# Reading a Minibinder's Interface with an Acyl Carrier-Related Protein

The target is a peptide maturation system acyl carrier-related protein from Paenibacillus, possibly a single domain of it. Its site is mostly helical, combining hydrophobic side chains with charged groups and stretches of loop.

Target sequence: MDLDQVREEINEIVFDVMGMDKNKLKDENYFYEDLLGEAMQFSPRDLLVLFVHIEERLQIQIPEADILNGCFNSLDRIHSTVCRIIQEKRIKELV

Starting minibinder, 88 residues: QFFNFFEELLKADDEEALKEIRKMLRFARYAENLDDEKLKEMAETVEEFMEVLEIKFEENPDFSEEFREAYKEFKELYEKIKEKAEEQ

This is the structural model for those sequences.
């Protein structure tokens, strides 16, 4: 799965979990917004559901350090964190 | 289709239940990023998971030592989050 496919899968997961308009998911005005803030209005429960679905559908484990450092603060943070994990996994598999 | 995750936990065997507890242990670290109001919402979510684990544990008393240790660790984390949320 290439990184464009990973990003699309993340957007599909967010749509499945939140029902959020796919055009809004691609809009840069929302991509950097605080997920728990007024514009996005996610709840901590929504983040938990999202976290569980991301790990299951992408077959990854998000490190505790990334969660502690705020990887669920915004869509941008989620995308960058997940893409990094996927790339690191691919590098290890090429050895 | 709210939280099929909790329904799956109730059906899970020891190995699957252990995986789910460990996911929650990692996720709960996000509490460090929350202001007072969001922390209270987080405490409610973590409490819901704790309630499901208590039902699971009561229904399956023969869980492995590894599961029991993870359950204890999660219970301690839950109590800390709840205390912090109540101090607000």
């Amino acid at each position: 799965m290439d990184l464009d496919q990973v990003r699309e899968e993340i957007n599909e997961i967010v749509f499945d979990v939140m029902g959020m308009d796919k055009n809004k998911l691609k809009d840069e005005n929302y991509f950097y917004e605080d997920l728990l803030g007024e514009a996005m209005q996610f709840s901590p429960r929504d983040l938990l559901v999202l976290f569980v679905h991301i790990e299951e559908r992408l077959q990854i484990q998000i490190p505790e350090a990334d969660i502690l450092n705020g990887c669920f603060n915004s869509l941008d943070r989620i995308h960058s964190t997940v893409c990094r994990i996927i790339q690191e996994k691919r590098i290890k598999e090429l050895v | 289709q709210f939280f099929n995750f909790f329904e799956e936990l109730l059906k899970a065997d020891d190995e699957e239940a252990l995986k789910e507890i460990r996911k929650m242990l990692r996720f709960a670290r996000y509490a460090e990023n929350l202001d007072d109001e969001k922390l209270k919402e987080m405490a409610e979510t973590v409490e819901e998971f704790m309630e499901v684990l208590e039902i699971k544990f009561e229904e399956n008393p023969d869980f492995s030592e590894e599961f029991r240790e993870a359950y204890k660790e999660f219970k301690e984390l839950y109590e800390k989050i709840k205390e912090k949320a109540e101090e607000q």

All structures and effects on binding here are computed, not measured, and may be mistaken. Each design mutates the running best, initially the starting sequence, and is compared with it. Mutations carry forward only when a design ranks higher.

## Binder helices 2 and 3

Q: Binder D36, in helix 3, has no steady contact with the target. What does D36K do?

A: The design ranks far lower, and no reliable binding pose emerges. The contacts do not explain why this charge reversal costs so much.

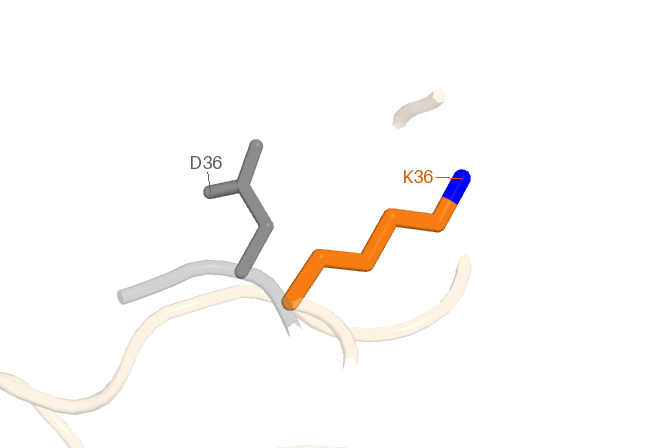
Binder D36K, with the old side chain gray and the new one orange; target residues are blue in close-ups, but none is near enough here. In every panel, a dashed line is a polar contact in that particular model; the text follows the consensus of the predictions, so the two can differ.

Q: Binder Y30, in helix 2, rests against target L47, I67, G70 and F72, and hydrogen-bonds to N73 and the F72 backbone. Binder K38, in helix 3, touches target L36. How does Y30F with K38R fare?

A: It comes out far behind in the prediction. F30 contacts target L36, L47 and F72 without hydrogen bonds, while R38 keeps target L36 and bonds to its backbone. Losing the tyrosine hydroxyl is a plausible cause, though neither mutation is isolated.

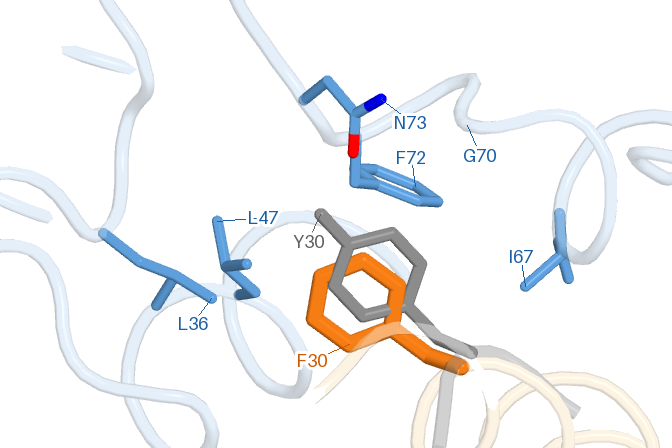
Binder Y30F among target L36, L47, I67, G70, F72 and N73.

Q: Binder E20, in helix 2, lies near the similarly charged target E56, and binder K38 touches target L36. What follows from E20Q with K38L?

A: The pair ranks much lower and cannot be placed on the target with confidence. Any relief of charge repulsion seems outweighed, but the responsible mutation is unclear.

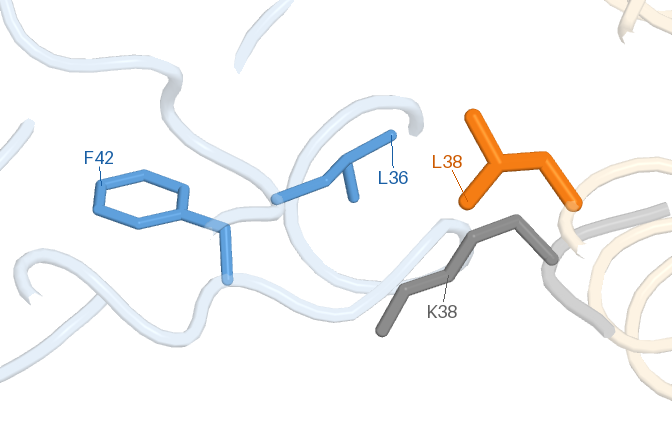
Binder K38L beside target L36 and F42.

Q: Binder R26, in helix 2, forms a salt bridge with target E55, hydrogen-bonds to the I62 backbone and touches E64. What happens when R26M accompanies E20H, near target E56?

A: This design falls well behind. M26 lies against target F51, E64 and I67, while H20 has no steady partner. Binder K23 switches its salt bridge from target E56 to E55. Methionine cannot reproduce arginine's polar bonds, which may contribute.

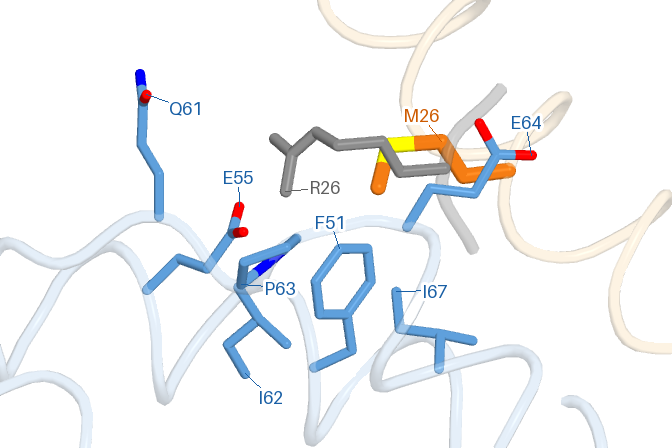
Binder R26M with target F51, E55, I62, E64 and I67.

Q: Binder E41, in helix 3, leans on target P44. Where does E41V rank?

A: Far lower, with no dependable pose. Valine favors helices less than glutamate does, but the contacts establish no cause.

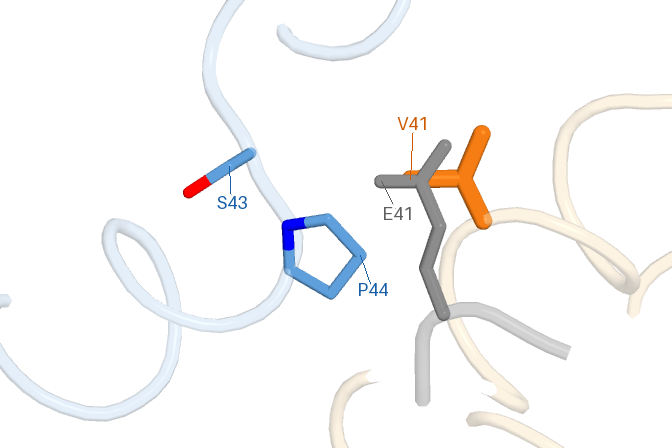
Binder E41V next to target S43 and P44.

## The interface rim and the contacts within it

Q: Binder K19, in helix 2, makes no lasting target contact. What is the effect of K19R?

A: The design comes out a long way behind. R19 keeps the charge and likewise lacks a target partner, leaving the result unexplained.

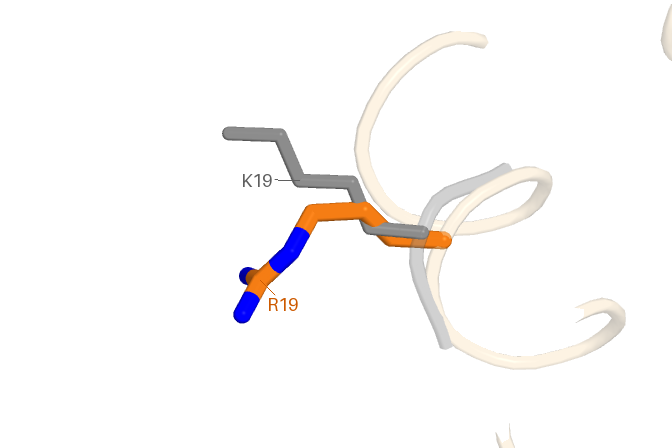
Binder K19R, with no target residue close enough to draw.

Q: Binder F2, in the opening loop, touches target R45, and binder E41 touches target P44. How do F2A and E41D perform together?

A: They rank much lower, and the binder's placement becomes uncertain. Both side chains are shorter, so either might lose its reach to the target.

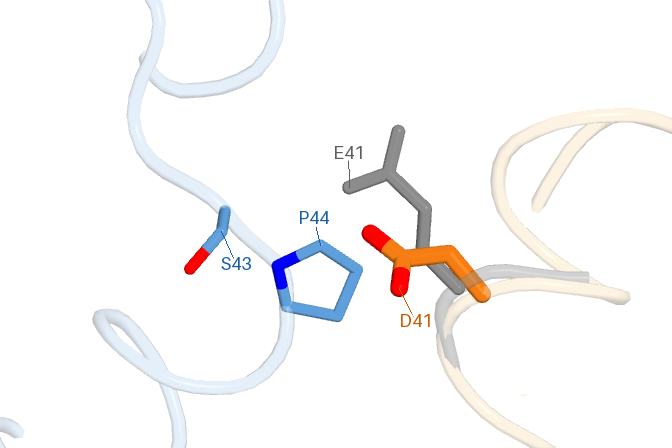
Binder E41D beside target S43 and P44.

Q: Binder F2 meets target R45, while binder R26 engages target E55, I62 and E64. What about F2I with R26Y?

A: The prediction puts this pair far behind, without a trustworthy pose. Tyrosine cannot form arginine's salt bridge, a possible cause, although F2I may also matter.

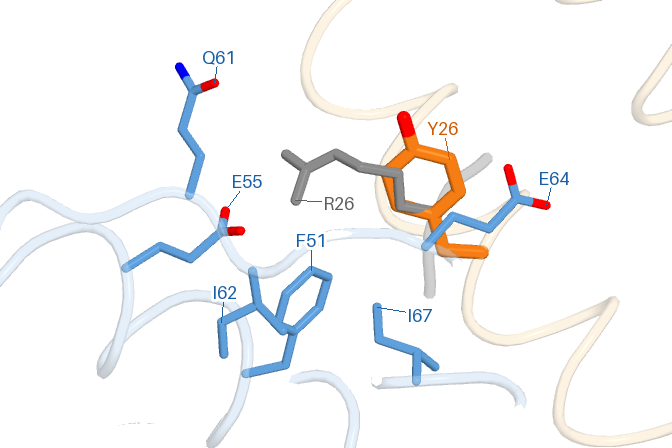
Binder R26Y among target F51, E55, I62, E64 and I67.

Q: Binder K38 rests on target L36. How does K38I fare alone?

A: It ranks far lower, and no clear binding arrangement appears. A hydrophobic neighbor does not guarantee that a hydrophobic replacement fits; the position may depend on lysine's particular combination of reach, flexibility and charge.

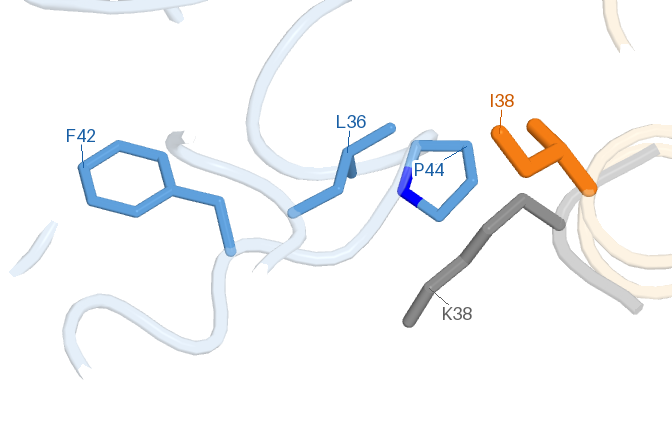
Binder K38I with target L36, F42 and P44.

Q: Binder F27, in helix 2, covers target L47, L48 and F51, and binder K38 touches target L36. What comes of F27V with K38Y?

A: The design lands far behind. V27 retains target L48 and F51 but loses L47. Y38 contacts target L36 and P44 and bonds to the L36 backbone, while binder R26 loses its bond to target I62. Valine may underfill the hydrophobic patch, though the mutations' effects cannot be separated.

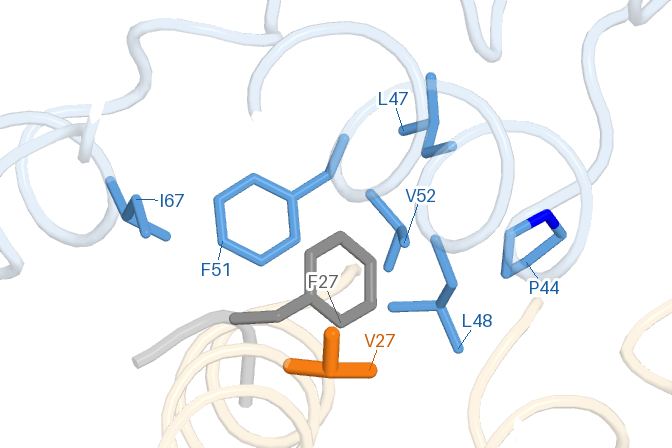
Binder F27V with target L47, L48, F51 and their neighbors.

## Around the target's glutamates and P44

Q: Binder R29, in helix 2, touches target E64 and L68 and forms a salt bridge with E64. Binder E41 touches target P44. Where does R29Q with E41V rank?

A: It ranks higher and becomes the running best. Q29 keeps both target neighbors and hydrogen-bonds to E64. V41 stays on target P44, now joined by binder K38. Since E41V alone ranks far lower, R29Q appears to make the difference, perhaps because glutamine fits this spot better. Whether it helps without V41 is untested.

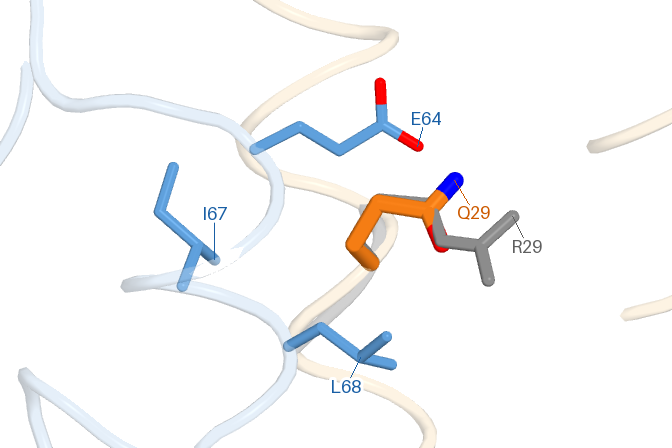
Binder R29Q beside target E64, I67 and L68.

Q: In this running best, binder E20 has no steady target partner. What does E20R do?

A: The design comes out ahead, so E20R carries forward with R29Q and E41V. R20 also makes no steady contact, but binder F6 gains target L48 and binder K23 gains a salt bridge to target E55. Added positive charge may suit the target's acidic surface from a distance. The earlier E20Q and E20H each had a partner mutation, so neither tests this idea.

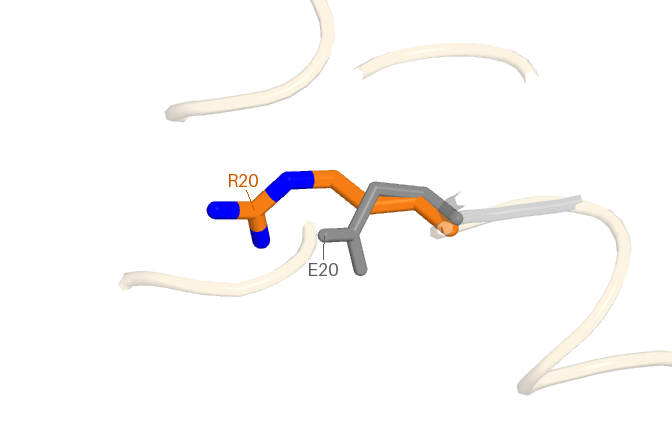
Binder E20R, with no target residue within drawing distance.

## The hydrophobic patch and its borders

Q: Binder Y30 contacts target L47, I67, G70 and F72, with hydrogen bonds to F72 and N73. How does Y30G compare?

A: It ranks much lower. G30 only grazes target I67 and L68, and binder E32 and N33 lose their contacts with target L68. The likely cost is losing both ring and hydroxyl; glycine may also loosen the helix.

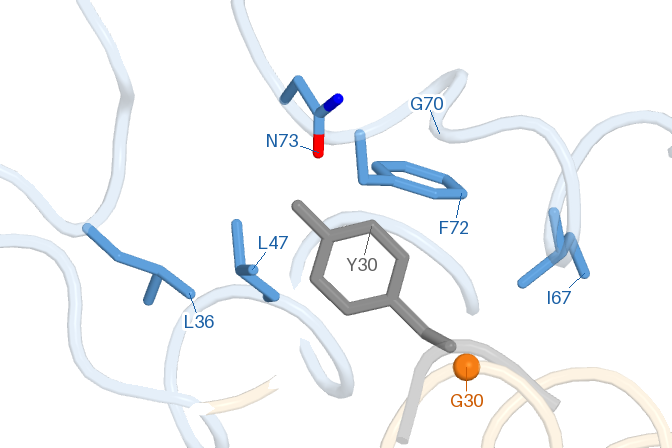
Binder Y30G amid target L47, I67, G70, F72 and N73.

Q: Binder M42, in helix 3, sits against target P44. What happens with M42F?

A: The design drops far behind. Binder F42 still meets target P44, but the pose shifts: binder F2 reaches target D16 and V17, while binder Y30 loses target I67 and G70. The rigid ring may be too bulky for the earlier arrangement.

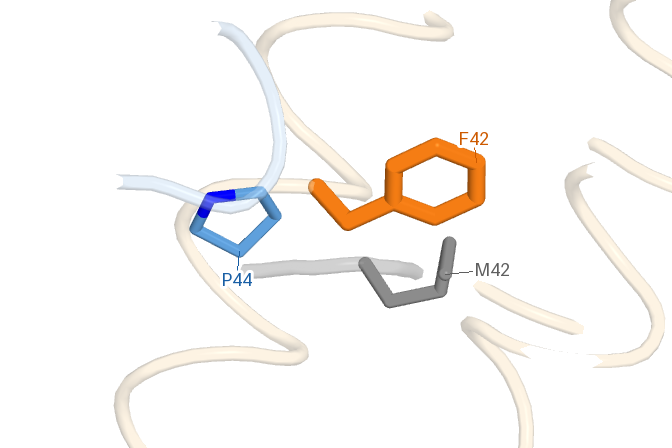
Binder M42F next to target P44.

Q: Binder K23 and R26, in helix 2, both form salt bridges with target E55. R26 also contacts target F51, E64 and the I62 backbone. How does K23I with R26T fare?

A: Together they rank far lower. In a shifted pose, I23 meets target F51 and T26 meets target I67 and L68, while binder Q29 loses its packing against target E64 and L68. Removing both salt bridges may let the helix slide, though each mutation's share is unknown.

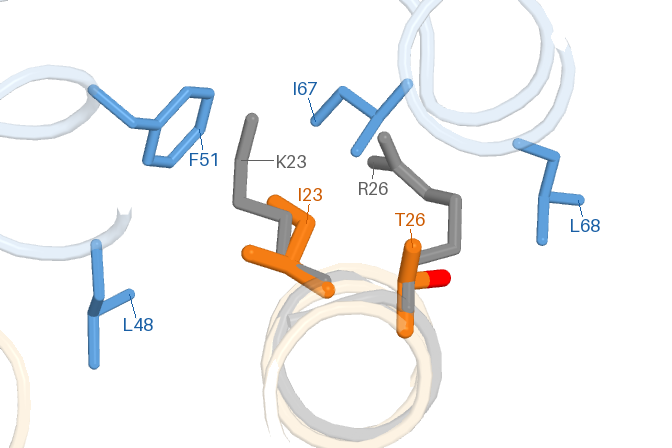
Binder R26T and K23I, with the old binder overlaid on the new pose, near target L48, F51, I67 and L68.

Q: Binder R26 engages target F51, E55, I62 and E64. What does R26Q do by itself?

A: It comes out far behind in the prediction, with no convincing pose. Glutamine can donate hydrogen bonds but is shorter and neutral, suggesting that arginine's reach and charge matter here.

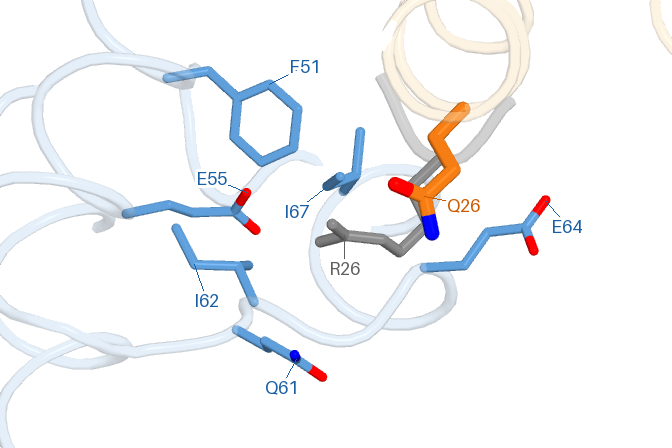
Binder R26Q surrounded by target F51, E55, I62, E64 and I67.

Q: Binder F3, in the opening loop, covers target L48, V49 and V52. Binder Y30 engages target L47, I67, G70, F72 and N73. Where does F3R with Y30G rank?

A: Much lower. R3 finds no steady partner, G30 merely brushes target L68, and binder Q29, E32 and N33 lose contact with that leucine. Y30G alone already causes a large drop, so the cost of F3R is unknown.

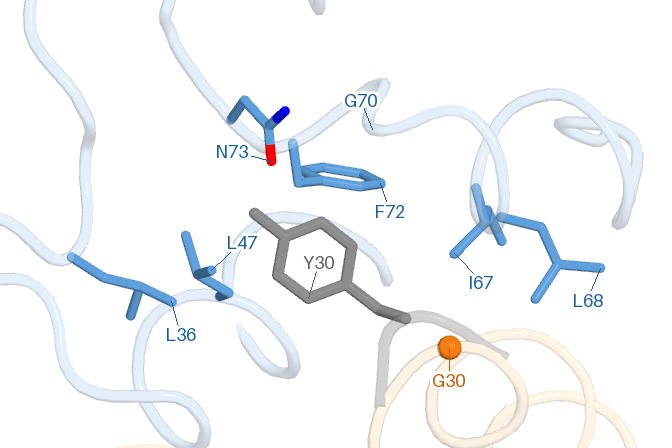
Binder Y30G with target L47, I67, L68, G70, F72 and N73.

## The whole interface

The best design overall carries E20R, R29Q and E41V. It ranks higher than the start, and its interface is predicted with confidence.

Final sequence: QFFNFFEELLKADDEEALKRIRKMLRFAQYAENLDDEKLKVMAETVEEFMEVLEIKFEENPDFSEEFREAYKEFKELYEKIKEKAEEQ

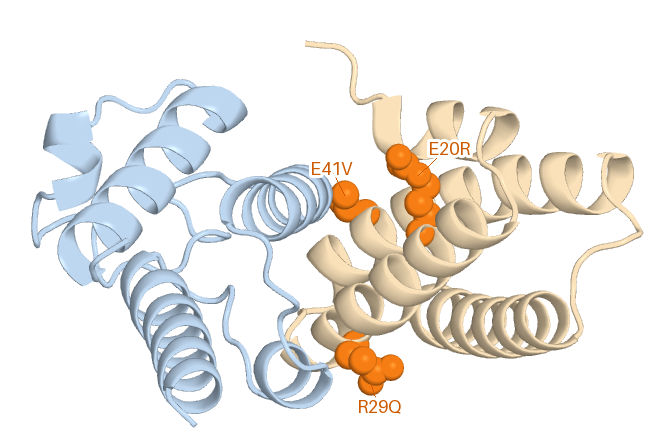
The final complex, with the target pale blue, the binder pale orange and the side chains from E20R, R29Q and E41V as orange spheres.

The predictions favor a binder whose helix 2 combines aromatic packing with polar anchors. Support is clearest for arginine at binder position 26, reaching target E55 and the I62 backbone, and tyrosine at 30, bonding to target F72 and N73. Binder F27 covers target L47, L48 and F51, while binder F3, F5, F6 and M24 extend the hydrophobic contact around target L48 and V52, though none is tested alone.

Around target L36 and P44, the predictions favor flexible lysine at binder position 38 and methionine at 42. They also favor arginine at 20 and glutamine at 29 paired with valine at 41.

Changes to avoid in the binder include neutralizing R26, stripping Y30 of its side chain, and introducing isoleucine at 38 or phenylalanine at 42. Positions without target contacts also deserve caution, since D36K and K19R each carry a large predicted cost.